# A nanobody against a phage protein

The starting design is a nanobody of 125 residues, and how it sits on its target, a phage protein, is unresolved: it has no reliable modelled pose. All structures and effects on binding described here are computed predictions, not measurements.

Target sequence: MTDDICLHKSNLNSIFKVLSEIVTTGKRYRIKITEWRDLRTIPMNKTWRMWMETTGEWLRARGVVIDIKNGVGEIVLSKPITNEETHEYFVGHWLGRNENGEREETSKMDKARMLYMMEKHEQWCIEKGIPIIIPRNSEYMSLKRKQEE

Starting nanobody: QVQLVESGGGLVQTGGSLRLSCAASGRTFSRYSMGWFRQAPGKEREFVSSIEKDGTIKFYANSVKGRFTISRDNAKNTVYLQMNSLKAEDTAVYYCAAAREGVPFARLESDFAYWGQGTQVTVSS

A model of the two together, with the target as the first chain:
């Protein structure tokens, strides 16, 4: 479901008709107009999250579980690994953690570090036969091609 | 170099339980993911279970899921395999193994660099 409308000569009359009907409701509306920008590439963080879904499913299918411990360290539950837990694990695995034990936020990560992490994960997935997909219109693919040149 | 010594094997009846231990010596144990493999007579060695370095993420073969529990105590340099609801097909030599550094979710024999001598588990009726 797309919330935005791309204003164009070809749909101007249709938009005018919709607006004309809306004003008859007696309600007041706010319209915000910004320049339309085509989203032509899939950002690296979106590609990474797609990979975490595939990787998480692969791990769950092969019996990977996470133990939940109480405040004294006793295991109280073992549950299948989630996609978010898969993400947390692999970010920390490929990039390490800071002195406070915190991993980097991928939404704030610089592109070179994210590219490094994604290349390491791709290599591992190839080795294990994990069927991640690299979209051809992805930022990751574009940046990887530039490095090879 | 890491040396691994398994213990706790023996004879047990179907439906019984057994706990294997694997003591590690040498290098820093906490750097290694650990695993258990088993080999029945006339069969290839097969993966049983593995546990990541911090002990929270575990991996199980389908044939043992729900019956076996892997755990580790990094302070004692020991990994354990709790085997419950044992079946005749669980009869095998059980091997402890340490994964190569930097290998996540180690599962294949080639993922593991150091191996123990094995301990015999025999399940009889």
């Amino acid at each position: 479901m797309t919330d935005d409308i791309c204003l164009h000569k070809s749909n101007l009359n249709s938009i005018f008709k919709v607006l004309s009907e809306i004003v008859t409701t007696g309600k007041r509306y706010r319209i915000k107009i910004t320049e339309w920008r085509d989203l032509r590439t899939i950002p690296m963080n979106k590609t990474w999250r797609m990979w975490m879904e595939t990787t998480g499913e692969w791990l769950r299918a092969r019996g990977v579980v996470i133990d939940i411990k109480n405040g004294v360290g006793e295991i109280v539950l073992s549950k299948p690994i989630t996609n978010e837990e898969t993400h947390e694990y692999f970010v920390g695995h490929w990039l390490g953690r800071n002195e406070n034990g915190e991993r980097e936020e991928t939404s704030k990560m610089d592109k070179a570090r994210m590219l490094y992490m994604m290349e390491k994960h791709e290599q591992w997935c190839i080795e294990k036969g994990i069927p991640i997909i690299i979209p051809r219109n992805s930022e990751y693919m574009s940046l990887k091609r530039k490095q090879e040149e | 170099q890491v040396q691994l010594v398994e213990s706790g094997g023996g004879l047990v009846q179907t439906g019984g339980s057994l706990r294997l231990s694997c003591a590690a010596s040498g290098r820093t144990f906490s750097r290694y993911s650990m695993g258990w493999f088993r080999q029945a007579p006339g069969k290839e060695r097969e993966f049983v279970s593995s546990i990541e370095k911090d002990g929270t993420i575990k991996f199980y073969a389908n044939s043992v899921k729900g019956r076996f529990t892997i755990s580790r105590d990094n302070a004692k340099n020991t990994v354990y395999l709790q085997m419950n609801s044992l079946k005749a097909e669980d009869t095998a030599v059980y091997y402890c193994a340490a994964a190569r550094e930097g290998v996540p979710f180690a599962r294949l024999e080639s993922d593991f660099a150091y191996w123990g001598q094995g301990t015999q588990v025999t399940v009889s009726s």

Positions are numbered sequentially along each chain, without an antibody numbering scheme.

## F to Y at position 105

The first swap is F to Y at position 105, in the binder's CDR3 loop, and the result is a looser predicted binder than the start. Tyrosine adds a hydroxyl to the ring, but neither version settles into a dependable pose, so contacts cannot explain the loss.

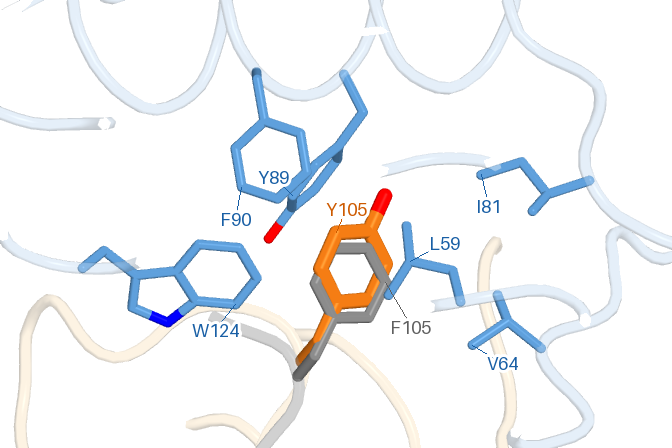
F to Y at binder position 105, with the old side chain gray, the new one orange, and target residues including L59, Y89 and W124 blue. Dashes in these pictures mark polar contacts in a single prediction; the text goes by what most predictions agree on, which may be fewer bonds.

## F to I at position 105

The variant with F to I at position 105 shows better predicted binding and becomes the best design so far. A defined pose appears, with I105 against the target's helical residues L59, Y89 and W124 and its backbone hydrogen-bonded to Y89. A nonpolar side chain plausibly suits this greasy patch, though that does not explain why isoleucine beats phenylalanine here.

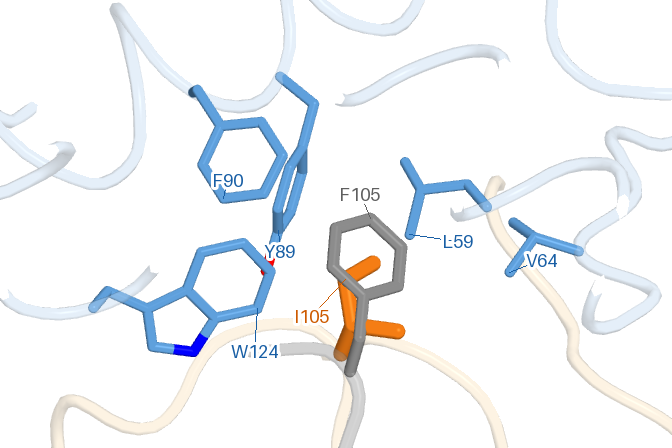
F to I at binder position 105, with target L59, Y89 and W124.

## L to E at position 108

Swapping L to E at position 108, also in CDR3, enhances predicted affinity, and the swap is kept. Both side chains only graze the target's K128. A negative charge near that lysine may help, but no new contact accounts for the gain.

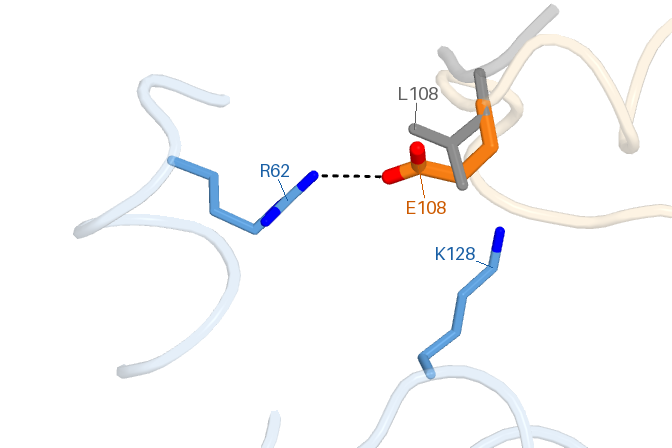
L to E at binder position 108, with target R62 and K128.

## I to H at position 105

Think of I to H at position 105 as a large downgrade to predicted binding. Isoleucine lies against the target's L59, Y89, F90 and W124, whereas histidine leaves the binder without a reliable pose. A polar ring is probably costly to bury among these residues.

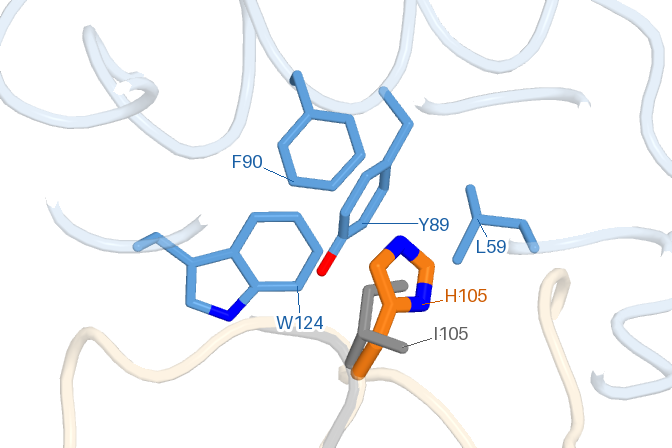
I to H at binder position 105, with target L59, Y89, F90 and W124.

## I to Y at position 57

Predicted affinity after I to Y at position 57, in CDR2, stands above that of the best design so far, and tyrosine is carried forward. Both residues touch the target's I66 and Y89, but the pose shifts. Binder R107 now meets target V64, and binder E108 forms a salt bridge with target K128. Binder K58 loses its backbone hydrogen bond to target V65 and its salt bridge to D67. The benefit may come from this reseating as much as from the ring itself.

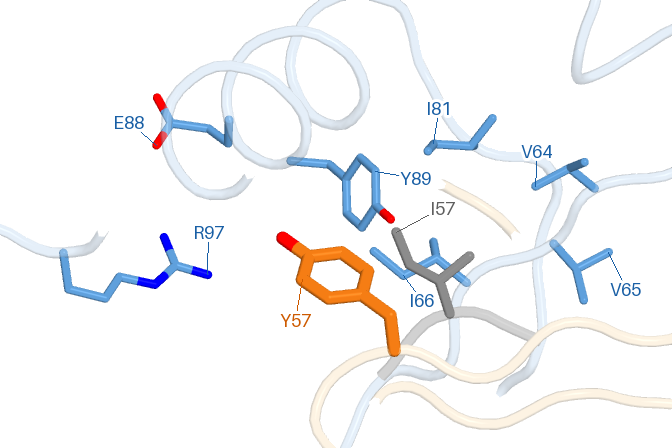
I to Y at binder position 57, with target I66, Y89 and R97.

## P to L at position 104

For P to L at position 104, in CDR3, the verdict is a large predicted loss. Proline nestles among the target's Y89, F90, H93, W94 and W124, and with leucine no dependable pose remains. Leucine is also nonpolar, so what matters is probably proline's compact ring or its restraint of the loop.

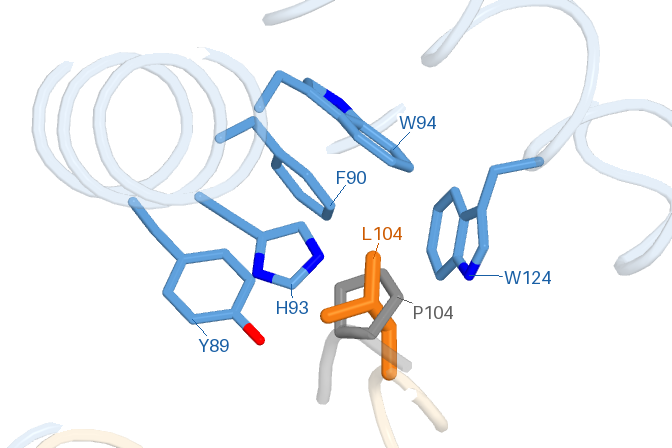
P to L at binder position 104, with target Y89, F90, H93, W94 and W124.

## I to F at position 105 and R to T at position 107

This step combines I to F at position 105 with R to T at position 107, giving a tighter predicted binder that becomes the best design so far. The restored phenylalanine keeps isoleucine's contacts with target L59 and Y89, gives up F90, and reaches V64 and I66 on the target's strand. Like the arginine before it, T107 touches V64 and hydrogen-bonds to target R62, where arginine's bond was to the backbone.

Elsewhere, binder F47 meets target V64, binder F59 takes over from Y57 against I66, and binder K58 pairs backbones with D67. The fit along the strand seems to improve, but neither swap can be credited alone.

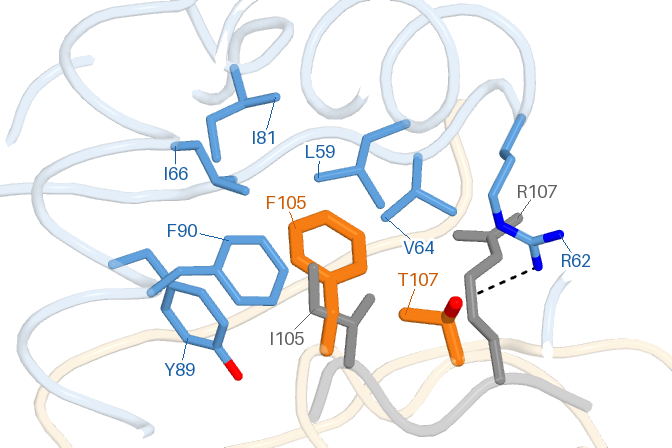
I to F at binder position 105 and R to T at 107, with target L59, R62, V64, I66 and Y89.

## D to Y at position 54

The variant with D to Y at position 54, in CDR2, shows essentially unchanged predicted binding and is not kept. Aspartate only brushes R97 in a target loop, and tyrosine finds no lasting partner. The position appears peripheral.

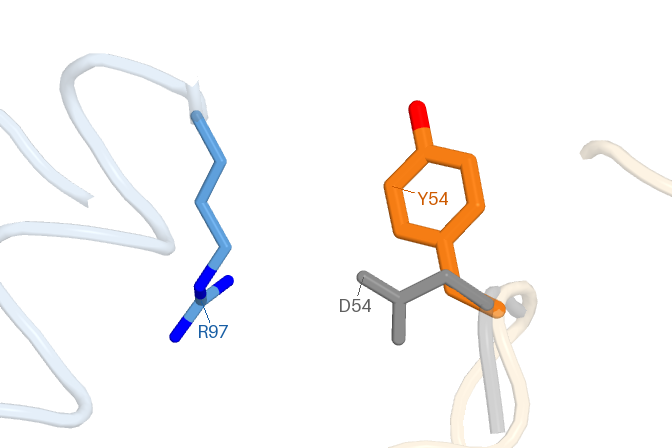
D to Y at binder position 54, with target R97.

## K to R at position 58 and G to D at position 102

Together, K to R at position 58 in CDR2 and G to D at position 102 in CDR3 are about neutral for predicted affinity, and neither is kept. R58 retains the backbone bond to target D67 and adds packing and a salt bridge there. D102 retains glycine's backbone bond to target H93. The added salt bridge may be worth little, or the two swaps may offset each other.

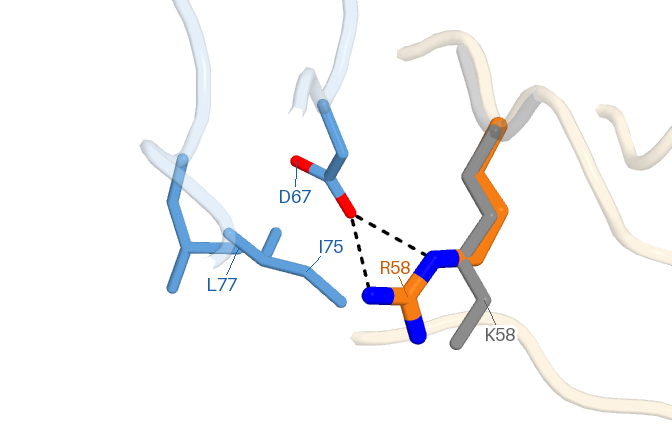
K to R at binder position 58, with target D67, I75 and L77.

## K to L at position 58 and F to L at position 59

Think of K to L at position 58 with F to L at position 59 as a steep predicted downgrade. Binder L58 touches target D67 but lacks the backbone bond. Binder L59 meets target V64 instead of phenylalanine's partners, I66 and Y89. Binder Y57 regains I66, but F105 loses it, and F47 and T107 both leave V64. CDR2 seems to slip along the strand, though the blame cannot be divided between the swaps.

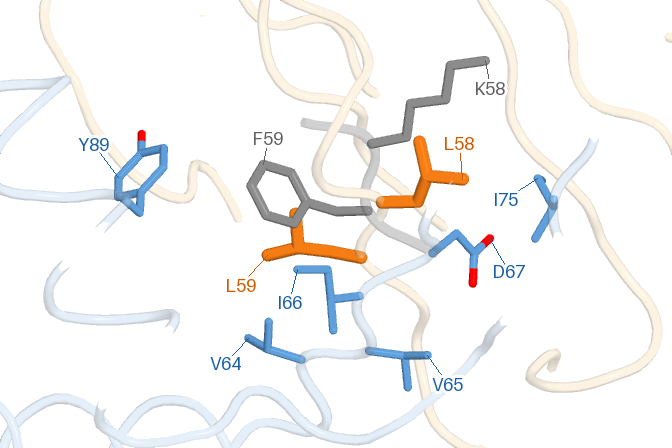
K to L at binder position 58 and F to L at 59, with target V64, I66, D67 and Y89.

## S to H at position 110

Predicted affinity after S to H at position 110, in CDR3, stands about level with that of the best design so far, so serine stays. Histidine turns a glancing contact with target K128 into a hydrogen bond. Such a bond may gain little over the bonds both partners can make with water.

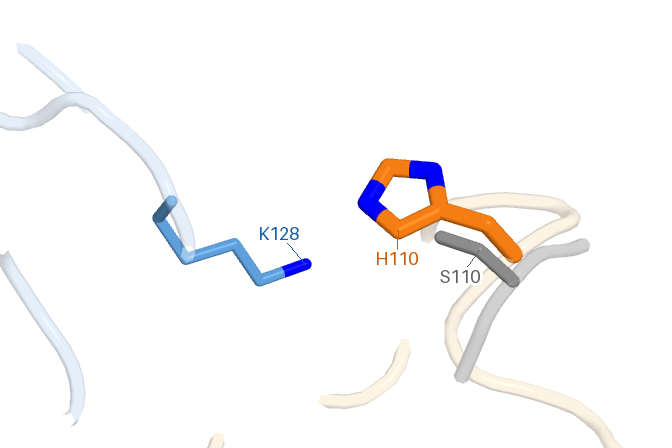
S to H at binder position 110, with target K128.

## T to S at position 107

The verdict on T to S at position 107 is a large predicted loss. Threonine hydrogen-bonds to target R62 and rests on V64, while serine only skims R62. The pose shifts: binder F47 leaves V64, Y57 replaces F59 against I66, and K58 moves its backbone bond from target D67 to V65. Serine lacks only a methyl group, which suggests that nonpolar bulk against V64 helps hold the alignment.

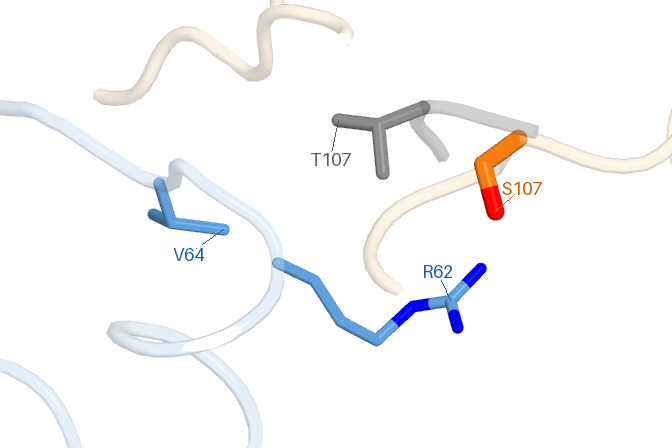
T to S at binder position 107, with target R62 and V64.

## Y to S at position 57

The swap is Y to S at position 57, and the resulting binder is predicted to be far looser than the best design so far. Tyrosine lies against the target's Y89 and R97, whereas serine scarcely reaches V65 and I66. Binder F105 picks up target F90, but F47 loses V64, and the backbone bonds from binder K58 and Y60 to the target strand disappear. A large side chain here probably braces CDR2.

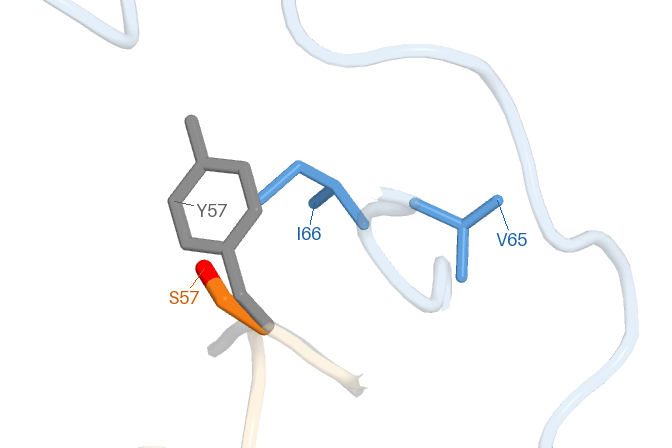
Y to S at binder position 57, with the old binder laid onto the new pose beside target V65 and I66.

## F to W at position 59

The variant with F to W at position 59 shows much poorer predicted binding. Phenylalanine contacts the target's I66 and Y89, while tryptophan lands on V64. Binder F47 loses V64, F105 loses I66, and K58 loses its backbone bond to D67. As leucine also missed phenylalanine's partners, the site seems to need a particular shape rather than more bulk.

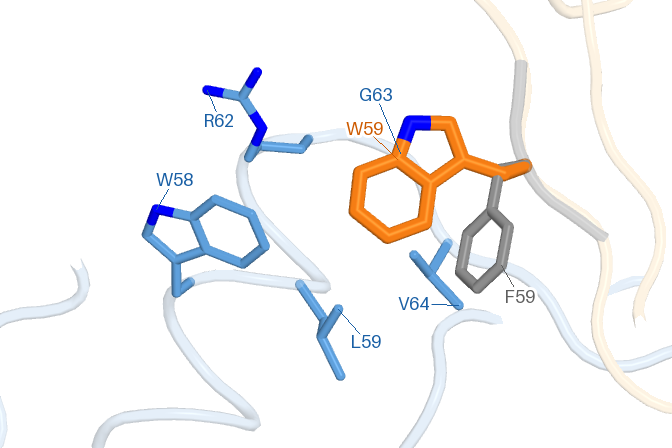
F to W at binder position 59, with the old binder laid onto the new pose beside target L59, R62 and V64.

## F to L at position 105

Swapping F to L at position 105 sharply reduces predicted affinity. Leucine keeps target L59 and Y89, including the backbone bond, but trades V64 and I66 for F90, much like isoleucine earlier. Binder Y60 gains packing on target V65, while F47 leaves V64. In this pose the aromatic ring appears necessary to span helix and strand, although isoleucine did better in the starting design.

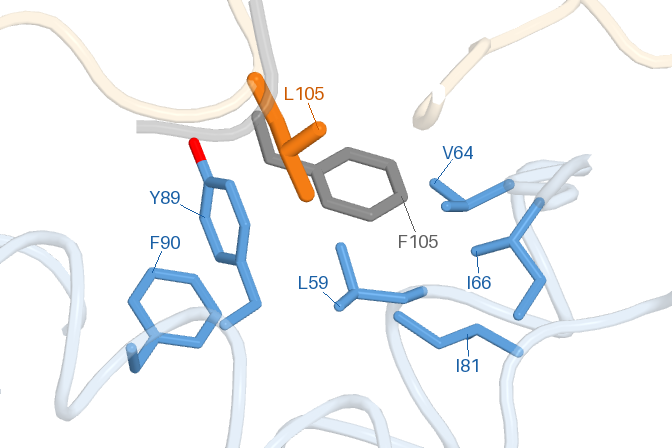
F to L at binder position 105, with target L59, V64, I66, Y89 and F90.

## What the target wants

The best design overall carries I to Y at position 57, R to T at position 107 and L to E at position 108, with position 105 back at phenylalanine. It has a confidently modelled interface and is predicted to bind far better than the start.

Final nanobody: QVQLVESGGGLVQTGGSLRLSCAASGRTFSRYSMGWFRQAPGKEREFVSSIEKDGTYKFYANSVKGRFTISRDNAKNTVYLQMNSLKAEDTAVYYCAAAREGVPFATEESDFAYWGQGTQVTVSS

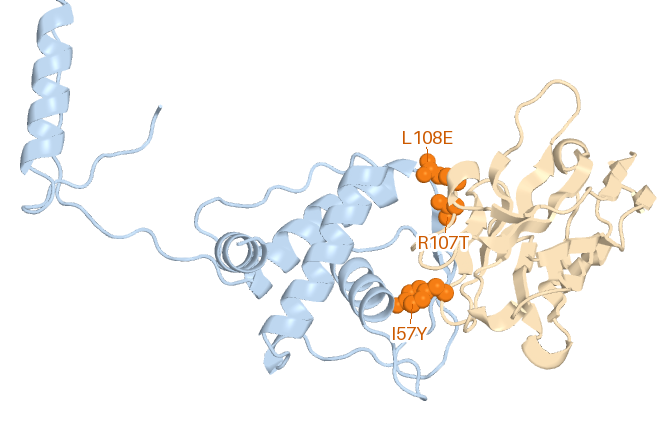
The whole final complex, with the target pale blue, the binder pale orange, and side chains that differ from the start as orange spheres.

The predictions favor a nonpolar core in CDR3, with proline at 104 in the target's aromatic cluster and phenylalanine at 105 linking target L59 and Y89 to the strand. At 107 they favor threonine, which offers a hydroxyl for target R62 and a methyl for V64.

In CDR2 they favor tyrosine at 57 and phenylalanine at 59, both against target Y89, which binder E52 also hydrogen-bonds. The backbones of binder K58 and Y60 pair with target D67 and V65, and framework residues F47 and K65 rest on the same strand. Acidic side chains suit the target's basic residues: binder E108 forms salt bridges with R62 and K128, and D111 with K128.

The predictions argue against polar rings at 105, leucine at 104 or 105, serine at 57 or 107, and tryptophan at 59. The swaps at 54 and 110 make little difference. Across the tested swaps, the models favor preserving the close fit around target V64, I66 and Y89 over adding polar contacts at the edge.